Mutating a nanobody against a bacterial UPF0235 protein

The starting design is a nanobody modelled against the bacterial UPF0235 protein ENW63_10890, with CDR2 and CDR3 lying across the target's strands and CDR3 reaching a helix and a loop beside them. All structures and changes in binding described here are computed, not measured.

Target: MDLKQLRRELAEKGHLYLRVKVTASSGRSEIVGNLADGTLKIRLRSAPERGRANAELCELMAEALGVSPKQVEILRGAHAPLKTVLVRS

Starting nanobody: QVQLQESGGGLVQAGGSLRLSCAASGSISSDSVVGWYRQAPGKQRELVAAILGVDGKFYANSVKGRFTISRDNAANTVYLQMNSLKPEDTAVYYCNVPPVNPGRGGYDYWGQGTQVTVSS

A model of the two together, with the target as the first chain:
């Protein structure tokens, strides 16, 4: 996975649409790699309940891509581990 | 190969409504993302609304409550219903089918645009 390339695409296109697979209630908060289809693998510390894992996901993605958490939206899968995320520049 | 054609633009007075259509000539997945963008003269192109499949929706803050995006997969068409139009909504409106999972070489399809002009 190449975060520099993702940041470049975000700057060029003004947006990214990303598929992510989240493992919640983990001991760490990090982007751990990709699945074969390009889906980002993500581990979060927070439990999934009450939107805590989703908030941590947006914070992690924002930090990785150099944007504010408000610029990260979950388009699908708010209540599922497989999500589609919109990031705006 | 997909070709996108916007329609439904025109001249309308402030407070009025228009419905834009984005028709695809070719196969797009019923579960793809379709976005509506606009570009006013002298401004950067901005994302207005997006739909994933028929249910995952996004709206820019400037249009929330006034615009509604919807999708008719049987007609291979995405709509943007624009209500309570303001002069600030004047722009060329484009539809877009972006790639998902960057770095996989997916195609980024754009229509040619339709002009919306809102007079005060």
């Amino acid at each position: 996975m190449d975060l520099k390339q993702l940041r470049r695409e975000l700057a060029e296109k003004g947006h990214l649409y990303l598929r992510v697979k989240v493992t919640a209630s983990s001991g760490r908060s990090e982007i751990v790699g990709n699945l074969a289809d390009g889906t980002l693998k993500i581990r979060l510390r927070s439990a999934p309940e009450r939107g805590r894992a989703n908030a941590e996901l947006c914070e992690l993605m924002a930090e990785a891509l150099g944007v504010s958490p408000k610029q990260v939206e979950i388009l699908r899968g708010a209540h599922a581990p497989l999500k589609t995320v919109l990031v705006r520049s | 190969q997909v070709q996108l054609q916007e329609s439904g633009g025109g001249l309308v007075q402030a407070g009025g409504s228009l419905r834009l259509s984005c028709a695809a000539s070719g196969s797009i997945s019923s579960d793809s993302v379709v976005g509506w963008y606009r570009q006013a003269p002298g401004k950067q192109r901005e994302l207005v609304a997006a739909i994933l499949g028929v249910d995952g929706k996004f709206y820019a803050n400037s249009v929330k409550g006034r615009f509604t995006i919807s999708r008719d997969n049987a007609a291979n068409t995405v709509y943007l219903q624009m209500n309570s139009l303001k002069p600030e909504d004047t722009a060329v409106y484009y539809c877009n089918v972006p790639p998902v999972n960057p770095g996989r070489g997916g195609y980024d399809y754009w229509g040619q645009g339709t002009q919306v002009t809102v007079s005060s």

Numbering is sequential along each chain, not by an antibody scheme. Target residues are labelled as such, and all others are the nanobody's. Each mutant is made from the best design so far, called the template, and compared with it.

The first mutant carries G53F and G56L in CDR2 and R104H in CDR3. The glycines graze target R76 and L75, respectively, while R104 rests on the target's D37 and G38. Predicted binding is far weaker. No reliable pose emerges, so contacts cannot explain the loss.

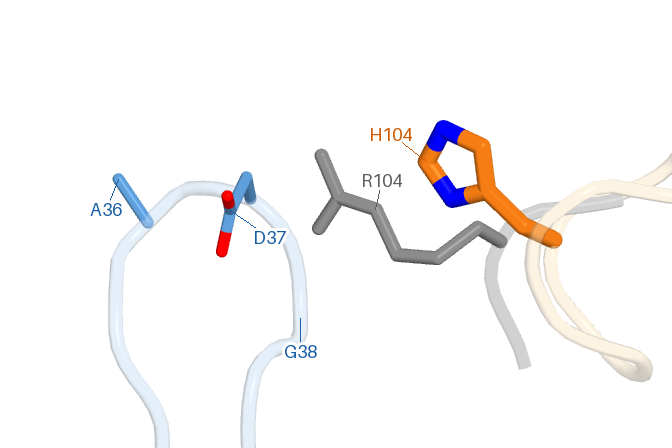
R104H near target A36, D37 and G38, with the mutant laid onto the earlier pose, the old side chain gray, the new one orange and target residues blue. In every panel, a dashed line is a polar contact in that particular model; the discussion ignores those that don't recur across predictions.

Next come D55Q, G56Y and P98W. D55 forms a salt bridge with target R76, G56 skims target L75, and P98 packs on target Y17. The modelled interaction gets much weaker. Y56 and W98 both find extra packing, but target R76 loses its bridges to D55 and D31. Added bulk seems a poor exchange for those charge pairs.

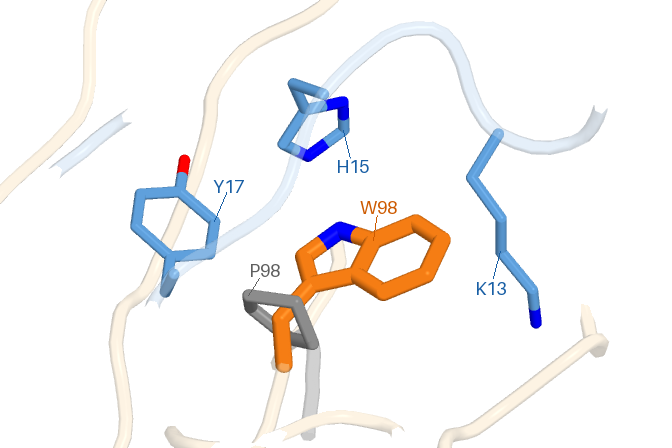
P98W beside target K13, H15 and Y17.

D31G removes the CDR1 acid that pairs with target R76, while G56A and P98L revisit the positions by target L75 and Y17. This mutant is much less likely to bind, by the model. A56 touches target L75 and R76, and L98 lies on target H15 and Y17, but G31 makes no lasting contact. The lost bridge may matter, as may the backbone freedom of G56.

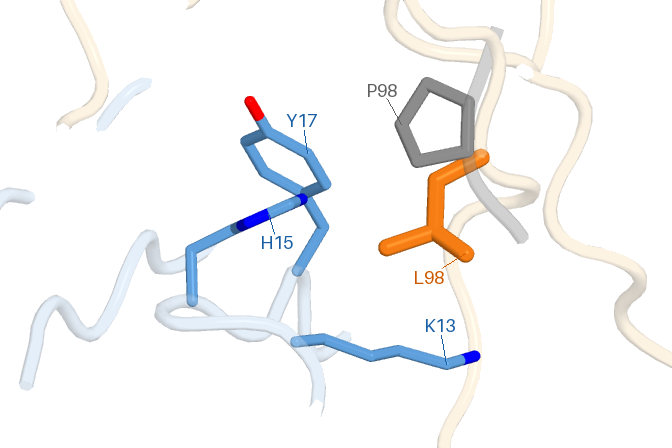
P98L beside target K13, H15 and Y17.

L52E changes a CDR2 leucine lying on target L75, R76 and T84. With it come P99S and V100I in CDR3, where the proline brushes target Y17 and the valine covers target Y17, L18 and R19. Predicted binding is stronger, and this mutant becomes the template. E52 keeps the packing while adding a salt bridge to target R19 and a hydrogen bond to target T84. S99 hydrogen-bonds to target K13, and I100 stays on target Y17 and R19. An acid plausibly suits a site flanked by arginines, though the three mutations share the credit.

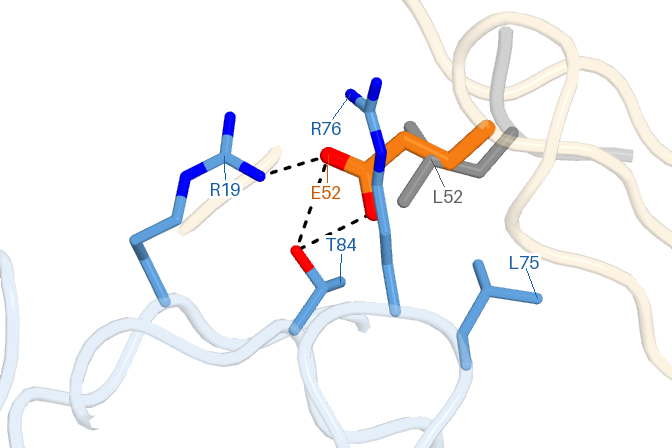
L52E among target R19, L75, R76 and T84.

A50P, at an alanine just reaching target Y17 and L75, is combined with E52R and S99I, which replace the partners of target R19 and K13. Together they are expected to reduce affinity sharply. P50 packs more closely, but I99 cannot make the serine's hydrogen bond, and R52 brings positive charge near target R19 and R76. Repulsion is a likely cause.

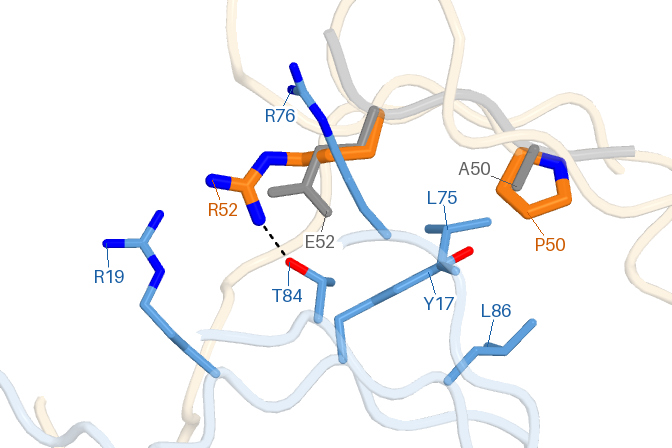
E52R and A50P with target Y17, R19, L75, R76 and T84.

D31S, D55Y and D108N replace three aspartates. The first two pair with target R76, while D108 in CDR3 pairs with target K13 and hydrogen-bonds to target H15. The modelled interaction gets weaker. S31 only grazes target R76 and the others lose steady contact, suggesting that these acids help as a group.

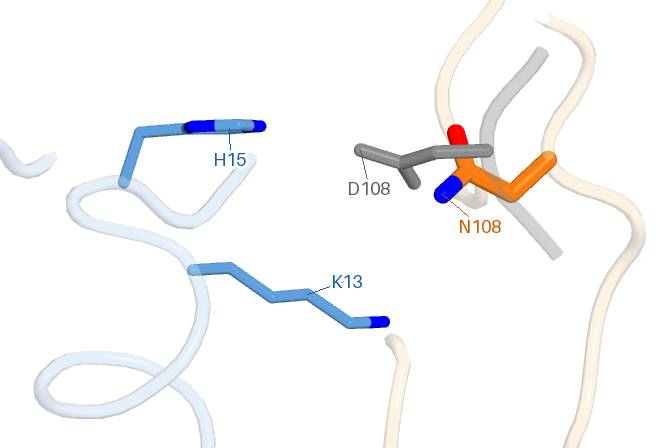
D108N near target K13 and H15.

Another mutant combines D31Q, F58L and N96D. D31 bridges to target R76, F58 in CDR2 covers target E73, L86 and R88, and N96 in CDR3 lightly touches target H15. Predicted binding is essentially unchanged, and the template stays. Q31 hydrogen-bonds to target R76, L58 packs on target E73, L75 and L86, and D96 remains marginal. The new contacts appear to substitute for the old.

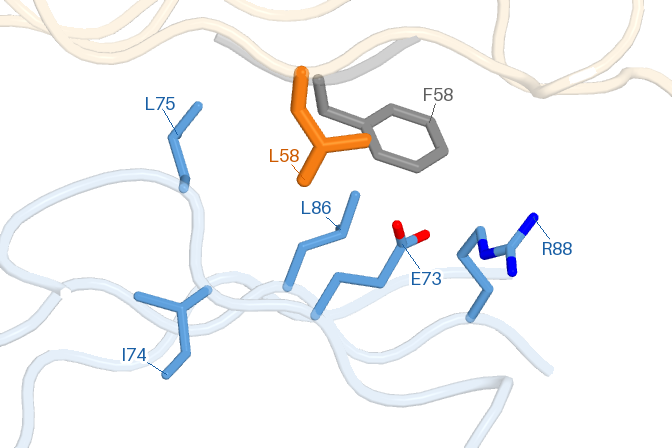
F58L beside target E73, L75, L86 and R88.

S99R, N101P and G105D all fall in CDR3. S99 bonds to target K13, N101 pairs backbone to backbone with target Y17 and bonds to the backbone of target R19, and G105 has no steady partner. By the model, this mutant is about as likely to bind, and it is not kept. The hydrogen bonds vanish, P101 rests on target G38, and P102 shifts toward target L6. Proline might compensate by stiffening the loop, but the contacts leave this unexplained.

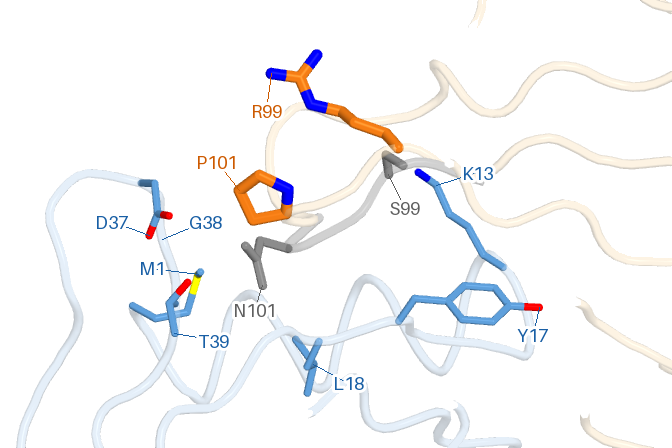
N101P and S99R near target K13, Y17, D37 and G38.

E52R returns with F58Y and N101A, altering the partner of target R19, the ring on target E73, L86 and R88, and the backbone pairing with target Y17. The combination is predicted to diminish binding greatly. Y58 packs as before, but R52 again faces like charges, A101 loses the hydrogen bonds, and I100 leaves target Y17 and R19. Both loops seem to suffer.

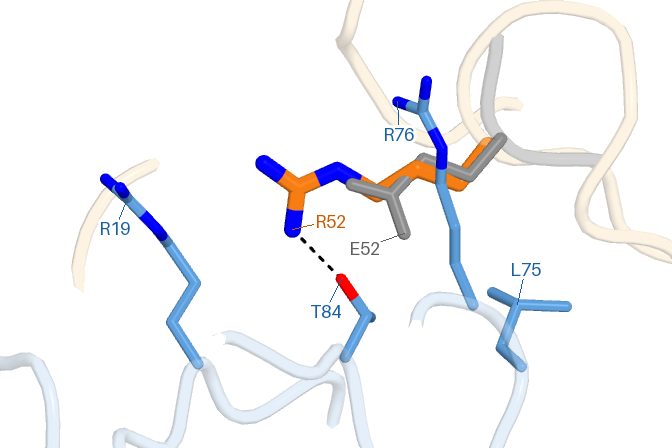
E52R among target R19, L75, R76 and T84.

F58W enlarges that same ring, while P98Q and P102V replace prolines lying on target Y17 and on target E9 and L16, respectively. These mutations are expected to enhance affinity, and all enter the template. W58 settles on target E73 and L75, and V102 on target K13. Q98 hydrogen-bonds to the backbone of target H15 and Y17 and to the histidine's side chain. E52 gains a bridge to target R76 as D31 loses its own. An amide may satisfy this strand better than tryptophan or leucine did, although its effect is not isolated.

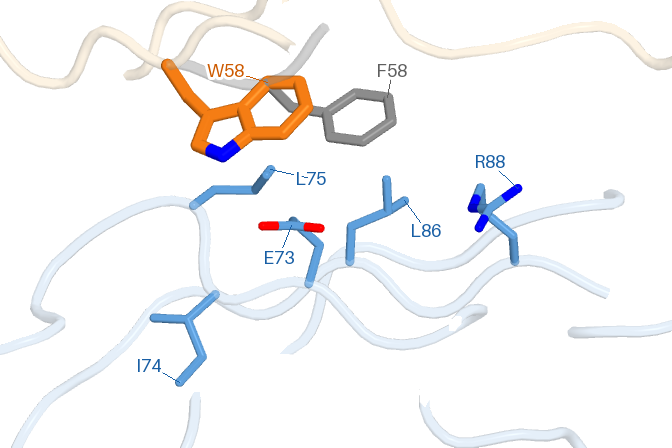
F58W beside target E73, L75, L86 and R88.

V54E and K57E change CDR2 residues with no steady target contact, and G103H changes a CDR3 glycine that skims target E9 and K13. The modelled interaction gets stronger, so all three are carried forward. H103 packs on the helix at target Q5, L6 and E9, with a backbone hydrogen bond to target Q5, while R104 bonds to the backbone of target A36. E54 stays free and E57 merely brushes target L75, but their charge may favor the nearby arginines from a distance.

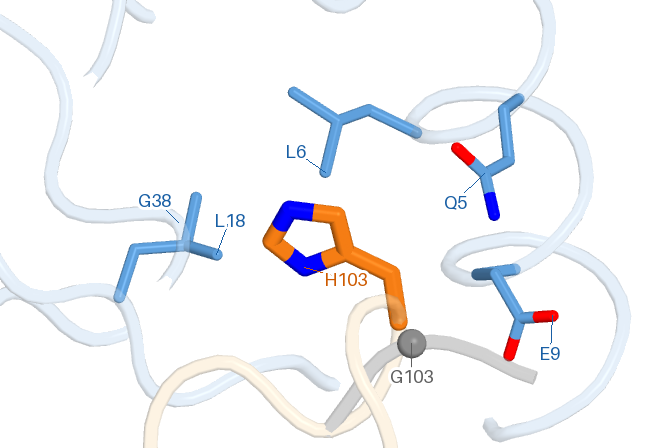
G103H beside target Q5, L6 and E9.

G56E, N101Y and D108W follow. G56 now grazes target R76, N101 bonds to the backbone of target Y17, R19 and D37, and D108 rests on target K13. Predicted binding is much weaker. W108 stays on target K13. Y101 retains the backbone pairing and reaches the helix, but loses the other bonds. E56 presses on target R76, which loses its bridge to D55, so even an acid here may disturb CDR2.

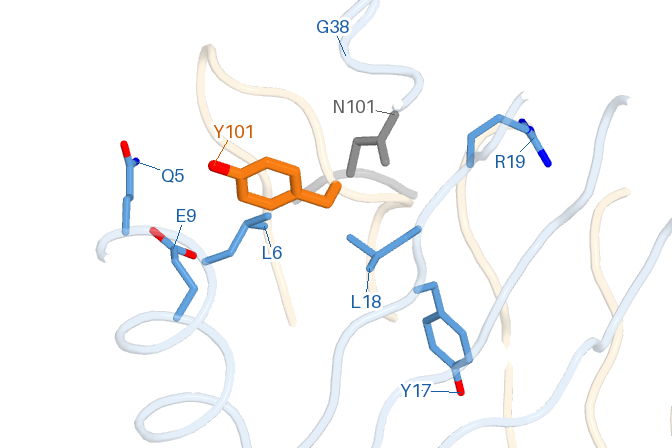
N101Y among target L6, E9, Y17, L18 and R19.

Q98E and N101D turn the amides bonded to the target's backbone into acids, and H103G removes the ring on the target's helix. The model makes this mutant far less likely to bind. The pose shifts, and D101 and G103 lose steady contact. E98 gains a bridge to target K13 but gives up the backbone bonds, probably in part because a carboxylate cannot donate hydrogen bonds as an amide can.

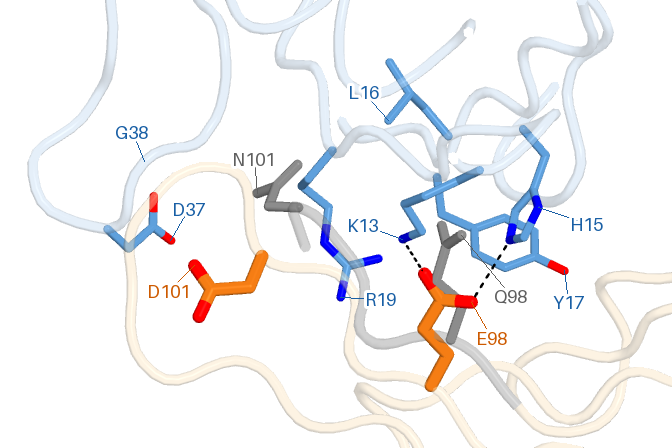
Q98E and N101D near target K13, H15, Y17, R19 and D37.

E52I replaces the acid between target R19 and R76. It comes with Q98E, at the amide bonded to target H15 and Y17, and I100V, beside target Y17 and R19. A large drop in affinity is expected. V100 touches more of the target, but I52 offers only packing and E98 again lacks the backbone bonds. The missing polar contacts probably outweigh the gain.

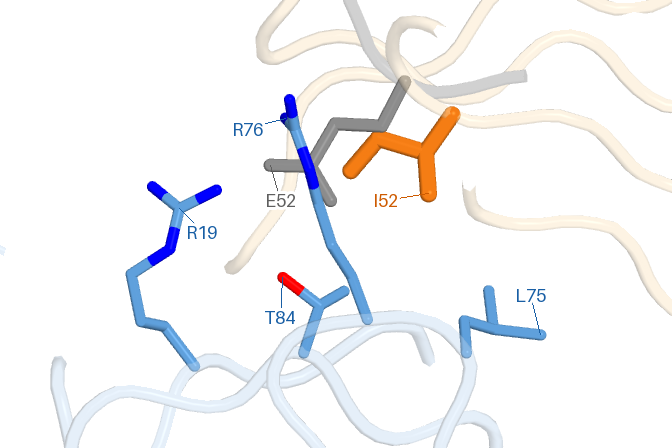
E52I among target R19, L75, R76 and T84.

G56K, S99K and R104Y alter residues that brush target R76, brush target Y17 and hold the target's A36 to G38 loop, respectively. They are predicted to diminish binding. K99 adds little and Y104 leaves the loop. K56 puts positive charge against target R76, which may explain why the D55 bridge disappears.

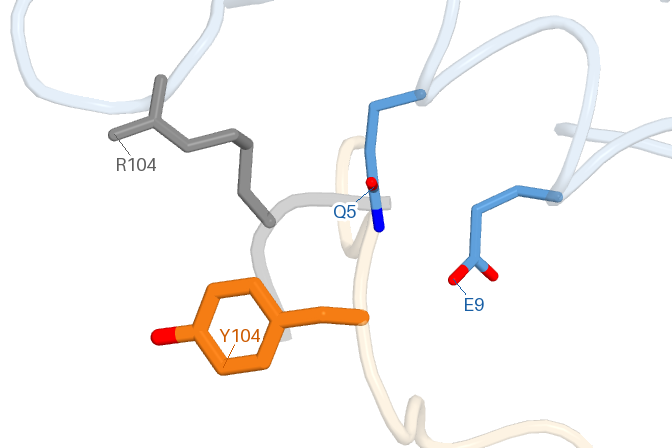
R104Y near target Q5 and E9, with the old binder laid onto the new pose.

E52I and I100V, on either side of target R19, are now joined by W58F, which shrinks the ring on target E73 and L75. The modelled interaction gets far weaker. F58 returns to target L86 and R88, V100 leaves target Y17, and I52 lacks both salt bridges. Since Q98 is retained, the acid's removal becomes a stronger suspect.

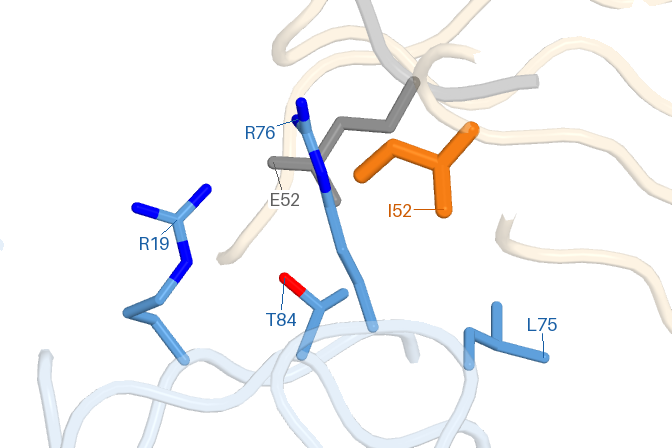
E52I beside target R19, L75, R76 and T84.

E52I is also combined with R104G and D108I, changing the residues on the target's arginines, its A36 to G38 loop and its K13. Predicted binding is again much weaker. G104 lets go of the loop, I108 stays on target K13, and D55 switches its bridge from target R76 to R19. D55 apparently cannot make up for E52, though the other mutations may contribute.

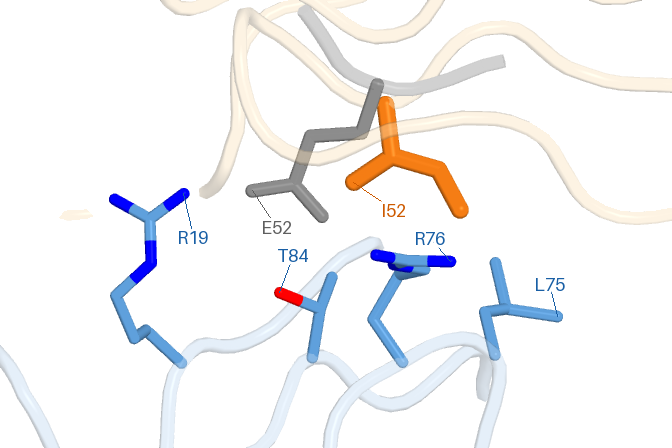
E52I with target R19, L75, R76 and T84.

The best design carries L52E, V54E, K57E, F58W, P98Q, P99S, V100I, P102V and G103H. It has a confidently modelled interface and is far more likely to bind than the start, by the model.

Final nanobody: QVQLQESGGGLVQAGGSLRLSCAASGSISSDSVVGWYRQAPGKQRELVAAIEGEDGEWYANSVKGRFTISRDNAANTVYLQMNSLKPEDTAVYYCNVQSINVHRGGYDYWGQGTQVTVSS

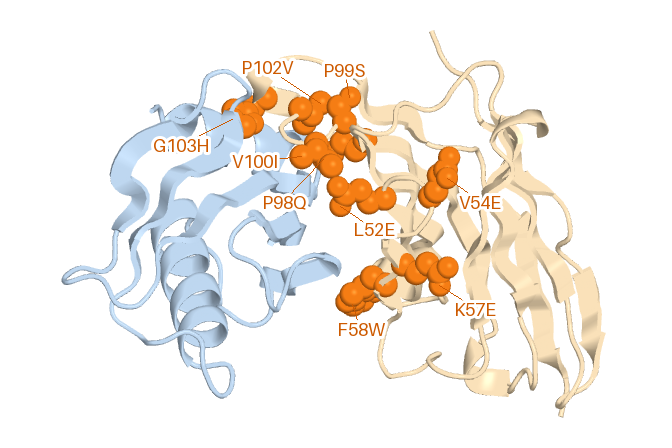
The final complex, with the target pale blue, the nanobody pale orange and side chains that differ from the start as orange spheres.

Although no mutation was tested alone, the predictions favor acids at nanobody positions 52 and 55, facing target R19 and R76. Along the target's H15 to R19 strand, they favor glutamine at 98 and asparagine at 101 for backbone hydrogen bonds, though a mutant with proline at 101 holds level. Packing in the best design comes from tryptophan at 58 by target L75, isoleucine at 100 by target Y17 and R19, and histidine at 103 on the target's helix, with R104 on the loop and D108 by target K13. The predictions disfavor arginine or isoleucine at 52, acids or large hydrophobic side chains in place of the CDR3 amides, and replacement of G56. On this target, extra modelled packing seldom repays a lost salt bridge or backbone hydrogen bond.